The starting design was an antibody Fv set against a universal stress protein from a Candidatus Bathyarchaeota archaeon. Its heavy chain lay mainly over a target strand and an acid-rich helix, while its light chain reached a neighbouring helix. All structures and binding effects were computed, not measured.

Target: MKHHLKKILVGVDGSEYAEKALKQAIEIAQKFSAKVTVVNVYHVPTGQDVSQKILDKAKAILEKASVKFNLVSVLNPNTPKVITDMAEDEKFDLIVVGSRGIGAIHAYLIGSVCNKICYDSPVSVLIVK

Starting design: VH: QVQLQQPGADLVRPGVSVKLSCKASGYKLSFYLMNWVKQRPGQGLEWIGMIVPDSGITRLSQKFKDKATLTVDKSSSTAYMQLSSPTSEDSAVYYCARGLGSDEPLEYWGQGTLVTVSA VL: DIVLTQSPASLTVSLGQRATISCRASKSVNSGWGDRMEWYQQKPGQPPKLLIYRASNLASGIPARFSGSGSRTDFTLTINPVEADDVATYYCQQNHNHLLTFGGGTKLEIK

This is the structural model for those sequences.
Amino acid sequence: MKHHLKKILVGVDGSEYAEKALKQAIEIAQKFSAKVTVVNVYHVPTGQDVSQKILDKAKAILEKASVKFNLVSVLNPNTPKVITDMAEDEKFDLIVVGSRGIGAIHAYLIGSVCNKICYDSPVSVLIVK
Amino acid sequence: QVQLQQPGADLVRPGVSVKLSCKASGYKLSFYLMNWVKQRPGQGLEWIGMIVPDSGITRLSQKFKDKATLTVDKSSSTAYMQLSSPTSEDSAVYYCARGLGSDEPLEYWGQGTLVTVSA
Amino acid sequence: DIVLTQSPASLTVSLGQRATISCRASKSVNSGWGDRMEWYQQKPGQPPKLLIYRASNLASGIPARFSGSGSRTDFTLTINPVEADDVATYYCQQNHNHLLTFGGGTKLEIK
């Protein structure tokens, strides 16, 4: 019995953790015929080009998978708030994130962004390790 | 339904600062950038600046750095632009327009506020 | 700041003809996602209306007789065929690291 999962939100930051999360979200999307929206949140205006490069990598993965997708770049200092607000406002069914972000060195600890998303999320959150 | 509501007109005395409003509805103001654009009668569009509503981070064009101040009241979903020391050169229509990050086509525009600075 | 120079400043064409409007940037407007050039139509008393985004993508609800082309520093808006409803002023706009600039505008009129 399959749950109605139509809209999946994936947070990416250019890390290998975010890439694993994206690949898992794609597998889920294929099973439910869902659309994948990939968001990158950057914190200062001069981060625009880096954000585009992060999303270009996600685009390459998504195009090979033949899933419906959208790519969103957002300038805001509060990554968890953007993701949780976006999920509520645009009625996503699932948030998918990696357990840690770029530059992480502690495999056993959930990153602060991921933890805050889980605490504040209005919808189910899948953390991919 | 995304809407940006601006008052139609504002009559302003010279030198008295004025604060223009743009009330957002149909979306969460916190993660969509707000842009402000000036247009003098019969003239072209001039970008004033943008604000990140959640944090108050701004960018202003060089021309407006000493003229305009951008703010947001998140509780009322309203963005503001304040004009300091208005002169007749500040008489114009002022638009707010919504963008989103680095993919900002300005798709949603307010109807504009006609500011008239009385001589 | 990136300066956008539109030409011509004014253009008069007959109904059914092709109108071509040029926008030149002082620096490349290319980013990771391609060229950041938007085109807007503005009629008197109205706010601007998005026509073309990222140089060549037609905005929702815009007729296919509008098209955009170009790359890096040289961009073109084409209206073919021109109809009476197209009488307006047209603006190009770029976004580099959230320092937006507009072109000076091109007024289109019908003979």
């Amino acid at each position: 019995m399959k749950h109605h999962l139509k809209k999946i939100l994936v947070g990416v930051d250019g890390s290998e953790y975010a890439e694993k999360a994206l690949k898992q979200a794609i597998e889920i999307a294929q099973k439910f015929s869902a659309k994948v929206t990939v968001v990158n949140v950057y914190h200062v205006p001069t981060g625009q080009d880096v954000s585009q490069k992060i999303l270009d990598k996600a685009k390459a993965i998504l195009e090979k998978a033949s899933v419906k997708f959208n790519l969103v770049s957002v300038l805001n200092p509060n990554t968890p708030k953007v993701i949780t607000d976006m999920a509520e406002d645009e009625k996503f069914d699932l948030i998918v994130v990696g357990s840690r972000g770029i530059g992480a060195i502690h495999a056993y600890l959930i990153g602060s962004v991921c933890n805050k998303i889980c605490y504040d999320s209005p919808v189910s959150v899948l953390i991919v390790k | 339904q995304v809407q940006l509501q601006q008052p139609g007109a504002d009559l302003v005395r010279p030198g008295v600062s004025v604060k223009l409003s743009c009330k957002a509805s149909g979306y969460k103001l916190s993660f969509y950038l707000m842009n402000w654009v000036k247009q003098r009668p019969g003239q072209g569009l001039e970008w004033i600046g943008m604000i990140v509503p959640d944090s108050g981070i701004t960018r202003l064009s060089q021309k407006f750095k000493d003229k305009a101040t951008l703010t947001v009241d998140k509780s009322s979903s309203t963005a503001y632009m304040q004009l300091s020391s208005p002169t007749s050169e500040d008489s114009a229509v002022y638009y707010c327009a919504r963008g989103l990050g680095s993919d900002e086509p300005l798709e949603y525009w307010g109807q504009g506020t006609l500011v008239t600075v009385s001589a | 700041d990136i300066v956008l120079t539109q030409s011509p400043a004014s253009l008069t064409v007959s109904l059914g003809q092709r109108a071509t409007i040029s926008c030149r940037a002082s620096k490349s407007v290319n980013s990771g996602w391609g060229d950041r050039m938007e085109w807007y139509q503005q009629k008197p008393g109205q706010p601007p209306k998005l026509l073309i985004y990222r140089a060549s993508n037609l905005a929702s609800g815009i007729p296919a007789r509008f098209s955009g082309s170009g790359s890096r520093t040289d961009f073109t808006l084409t209206i073919n065929p021109v109809e009476a409803d197209d009488v307006a002023t047209y603006y190009c706009q770029q976004n580099h690291n959230h320092l937006l600039t507009f072109g000076g505008g091109t007024k289109l009129e019908i003979k």

Numbering ran sequentially along each chain. Each mutant was built on, and compared with, the best design so far, the incumbent.

The first mutant changed heavy-chain aspartate 54, which formed a salt bridge with target Lys81, to methionine. It was predicted to bind less strongly. No reliable pose emerged, but losing the charge pair was a plausible cause.

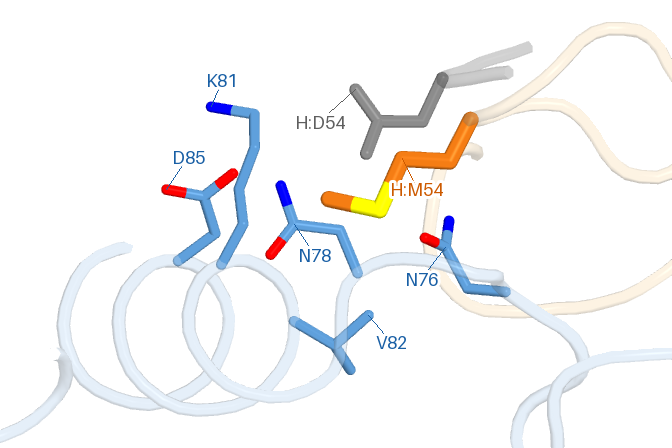
Heavy-chain aspartate 54 (gray) to methionine (orange), with target residues including Lys81 in blue. Only one of the repeated predictions is pictured each time, with dashes for its possible hydrogen bonds; the description keeps to bonds found in a majority of the models.

Heavy-chain serine 102, which touched target Gln48 and hydrogen-bonded to Ser73, was changed to glutamate. This yielded a binder expected to grip less firmly than the incumbent. Its placement was also uncertain; a longer, negative side chain may have been hard to accommodate there.

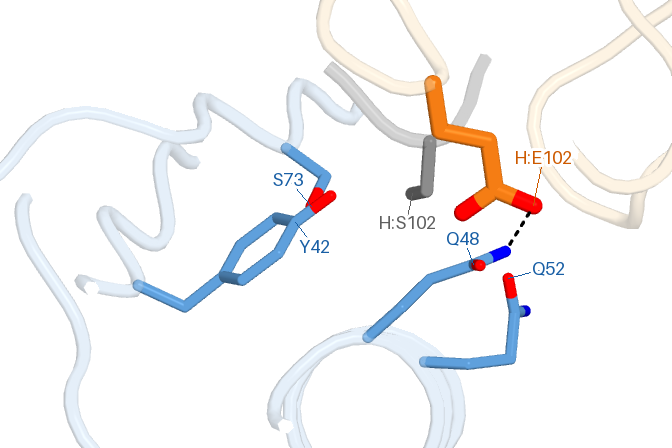
Heavy-chain serine 102 to glutamate, with target Gln48 and Ser73.

Heavy-chain tyrosine 32, hydrogen-bonded to target Glu90, was changed to arginine. The predicted advantage went to the mutant, which became the incumbent. Arginine formed salt bridges with both Asp89 and Glu90, suggesting that positive charge suited this acidic patch better than a neutral hydroxyl.

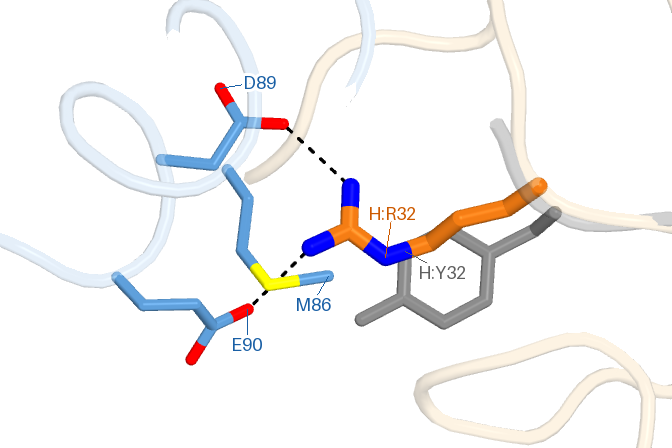
Heavy-chain tyrosine 32 to arginine, with target Asp89 and Glu90.

The next mutant combined heavy-chain tyrosine 27 to arginine with light-chain glycine 34 to serine. The tyrosine had grazed target Asp89, and the glycine had no lasting contact. Binding was predicted to strengthen, and both edits were kept. Arginine paired with target Glu88, serine brushed Gln52, and the heavy chain gained contacts with Asn76. Charge pairing probably helped, although neither edit was tested alone.

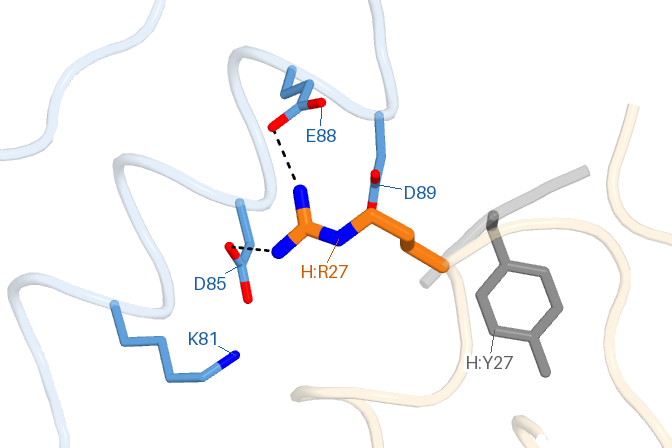
Heavy-chain tyrosine 27 to arginine, with target Glu88 and Asp89.

Heavy-chain serine 102 to proline was combined with light-chain tryptophan 33 to tyrosine and arginine 54 to tyrosine. The serine now hydrogen-bonded to the target backbone at Ser73 and Leu75, the tryptophan lay against Lys53 and Asp56, and the arginine bonded to Gln52. The modelled grip was less firm than the incumbent's. Light-chain Tyr33 spread along the target helix, but Tyr54 lost contact and heavy-chain Pro102 only skimmed target Ser73. Proline lacks both a hydroxyl and an amide hydrogen, so lost strand bonds may have contributed.

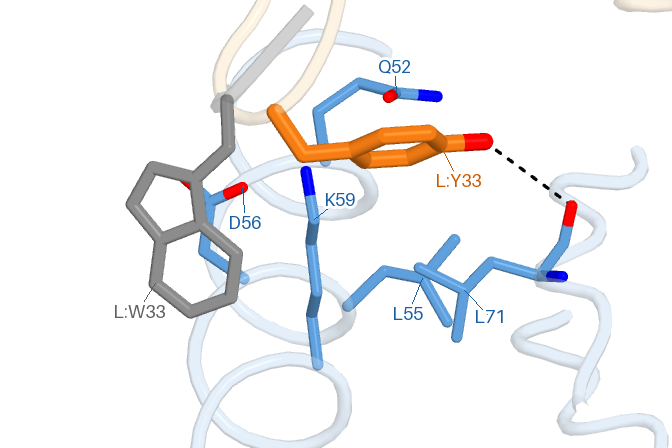
Light-chain tryptophan 33 to tyrosine, with the old binder overlaid on the new pose beside target Gln52, Leu55 and Asp56.

Heavy-chain arginine 27, paired with target Glu88, was returned to tyrosine, while light-chain asparagine 97, whose contact was a backbone hydrogen bond to Gln48, became arginine. The prediction favored the incumbent. The new arginine kept that bond and paired with target Asp49, but the Glu88 bridge and some Asn76 contacts disappeared. The gain apparently did not offset these losses.

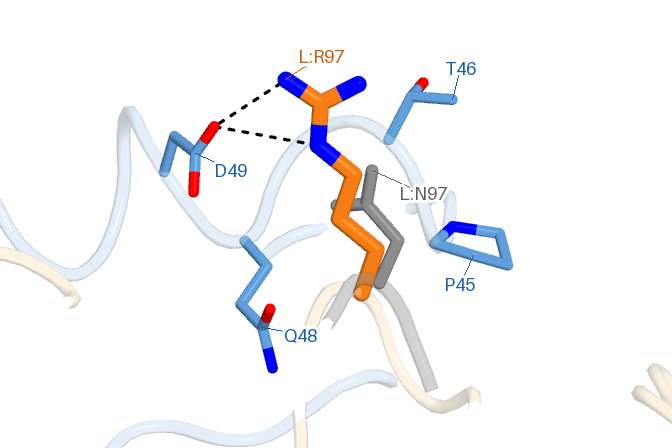
Light-chain asparagine 97 to arginine, with target Gln48 and Asp49.

Heavy-chain lysine 28, resting on target Asp89, was changed to leucine, and heavy-chain serine 102, bonded to the target strand, to tyrosine. This mutant was expected to bind less strongly. Leucine made no stable contact. Tyrosine reached target Val72, Val74, Met86 and Glu90, but the strand hydrogen bonds and Glu88 bridge were lost. Either the missing charge or the added bulk could have been responsible.

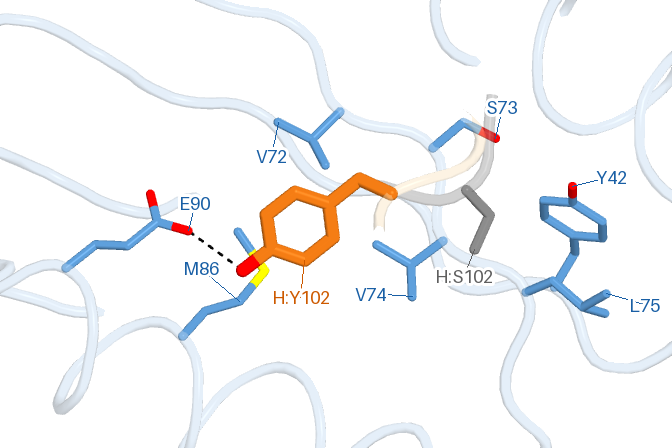
Heavy-chain serine 102 to tyrosine, with target Val72, Val74, Met86 and Glu90.

Light-chain serine 31, hydrogen-bonded to target Asp49, was changed to isoleucine. The resulting binder was predicted to grip about as firmly as the incumbent, which was retained. Isoleucine packed against Gln48, Asp49 and Gln52, perhaps just compensating for the lost bond.

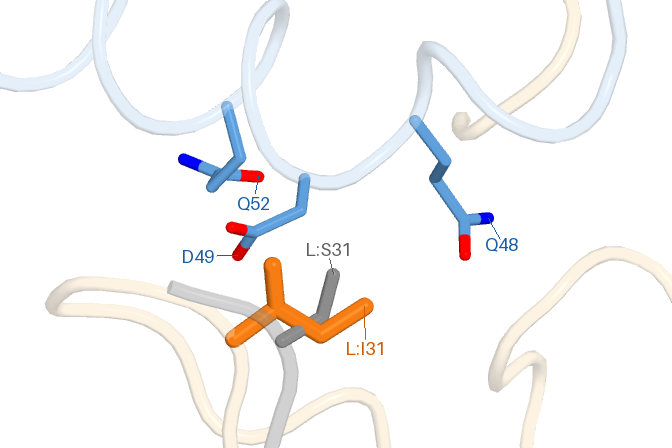
Light-chain serine 31 to isoleucine, with target Gln48, Asp49 and Gln52.

Heavy-chain serine 102, still on the strand, was changed to valine, together with light-chain tryptophan 33, against target Lys53 and Asp56, to lysine. The computed advantage lay with the mutant, and both edits were carried forward. Valine packed against target Val74 and Leu75, while lysine touched Asp56 and made a backbone hydrogen bond to it. A compact nonpolar group plausibly suited the strand, and a positive one the aspartate's surroundings. The serine's hydrogen bonds and the Glu88 bridge both went, so neither was indispensable.

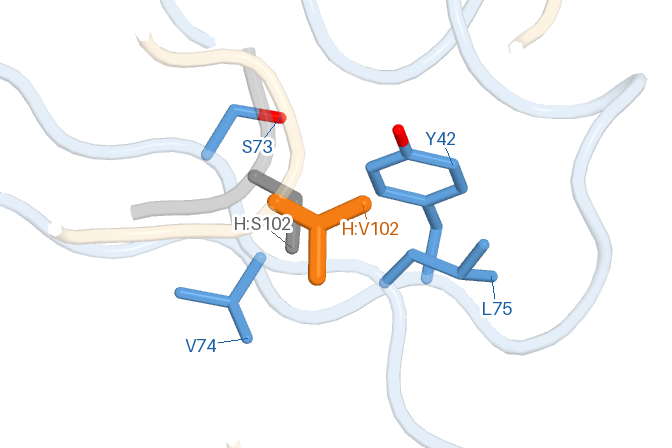
Heavy-chain serine 102 to valine, with target Val74 and Leu75.

Heavy-chain arginine 27, now only grazing target Asp89 and Glu90, was changed to histidine, and light-chain histidine 96, grazing Gln48, to serine. Weaker binding was predicted. The new histidine lost touch with the target and the serine remained marginal, while light-chain Ser31 let go of target Gln48. Reduced attraction to the acidic helix was possible, but the edited residues' contacts explained little.

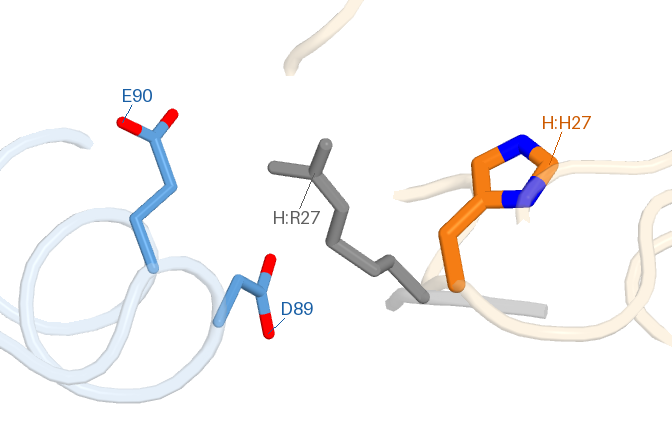
Heavy-chain arginine 27 to histidine, with target Asp89 and Glu90.

Three light-chain edits were made together: serine 31 to arginine, glycine-derived serine 34 to asparagine, and arginine 36 to tyrosine. All three old residues touched target Gln52, and those at 31 and 36 also met Gln48. They yielded a binder modelled to hold less firmly than the incumbent. The new arginine paired with target Asp49 and tyrosine kept a bond to Gln52, but asparagine made only glancing contact. Light-chain Gly32 lost its backbone bond to target Asp49, hinting that larger neighbours had disturbed the loop.

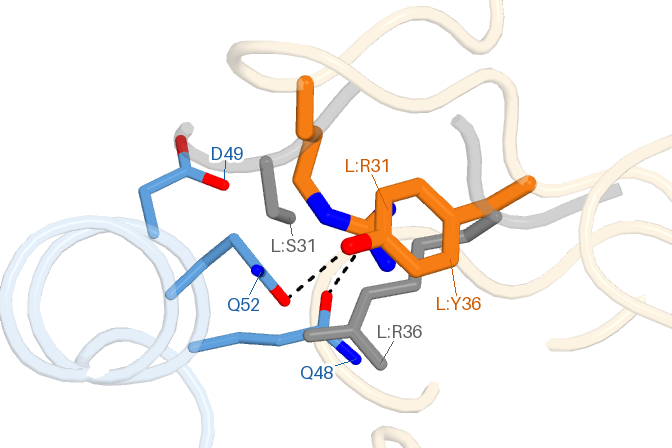
Light-chain serine 31 to arginine and arginine 36 to tyrosine, with target Gln48, Asp49 and Gln52.

Light-chain arginine 36 to tyrosine was then combined with heavy-chain leucine 100 to tyrosine and aspartate 103 to proline. The arginine met target Gln48 and Gln52, the leucine had no steady partner, and the aspartate hydrogen-bonded to Tyr42 and Ser73. The prediction favored the mutant, which became the incumbent. Light-chain Tyr36 packed on both glutamines and bonded to target Gln52, and heavy-chain Tyr100 lay against target Glu90. Proline made no lasting contact but may have stiffened the loop. Individual contributions remained unresolved.

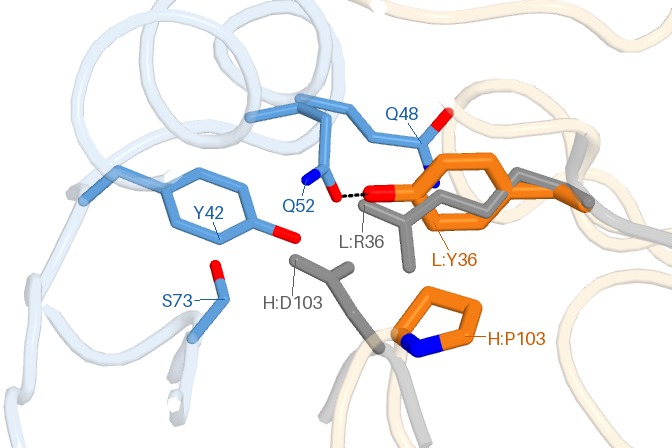
Light-chain arginine 36 to tyrosine and heavy-chain aspartate 103 to proline, with target Tyr42, Gln48, Gln52 and Ser73.

Heavy-chain arginine 27, brushing target Asp89, was changed to tyrosine, and heavy-chain arginine 32, now touching Val74 and bonded to the Ser73 backbone, to proline. The mutant was predicted to bind less strongly. Tyrosine still brushed Asp89, but proline lost contact. Removing a strand anchor and two positive charges was the likely cost.

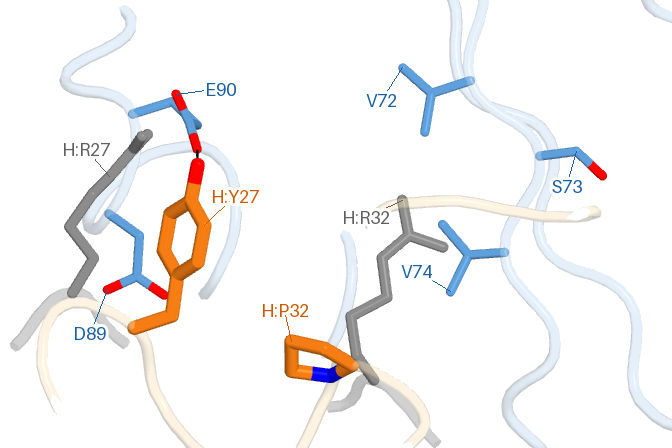
Heavy-chain arginine 27 to tyrosine and arginine 32 to proline, with target Ser73, Val74 and Asp89.

Light-chain serine 31, which bonded to target Gln48 and touched Asp49, was changed to methionine. Its expected grip roughly matched that of the incumbent, which stayed. Like isoleucine, methionine covered Gln48, Asp49 and Gln52, apparently trading a hydrogen bond for packing.

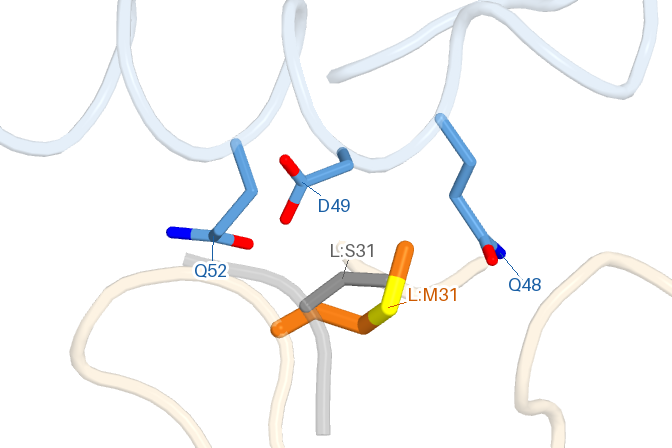
Light-chain serine 31 to methionine, with target Gln48, Asp49 and Gln52.

The best design carried heavy-chain Arg27, Arg32, Tyr100, Val102 and Pro103, and light-chain Lys33, Ser34 and Tyr36. It was predicted to bind far better than the start, with a confidently modelled interface.

Final design: VH: QVQLQQPGADLVRPGVSVKLSCKASGRKLSFRLMNWVKQRPGQGLEWIGMIVPDSGITRLSQKFKDKATLTVDKSSSTAYMQLSSPTSEDSAVYYCARGYGVPEPLEYWGQGTLVTVSA VL: DIVLTQSPASLTVSLGQRATISCRASKSVNSGKSDYMEWYQQKPGQPPKLLIYRASNLASGIPARFSGSGSRTDFTLTINPVEADDVATYYCQQNHNHLLTFGGGTKLEIK

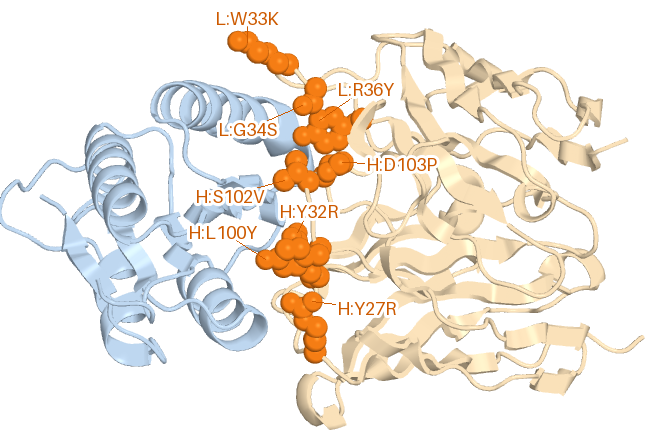
The final complex, with the target pale blue, the binder pale orange and changed side chains as orange spheres.

Overall, the predictions favored positive heavy-chain residues near the target's acidic helix, most clearly Arg32, the only gain isolated by a single edit, although it ended up on the strand. Support for Arg27 and Lys28 came only from combined edits. Heavy-chain Asp54 supplied the opposite charge for target Lys81. The target's nonpolar patch around Val72, Val74, Leu75 and Met86 was covered by heavy-chain Phe31, Leu33, Val52 and a compact Val102. Target Gln48, Asp49, Gln52 and Asp56 took hydrogen bonds from light-chain residues 31 to 34, Tyr36, Asn95 and Asn97, with position 31 also tolerating nonpolar side chains. The predictions argued against methionine at heavy-chain 54 and glutamate at 102 and, less directly, against proline at 32 or 102 and tyrosine at 102. New salt bridges to target Asp49 did not rescue mutants that lost contacts elsewhere.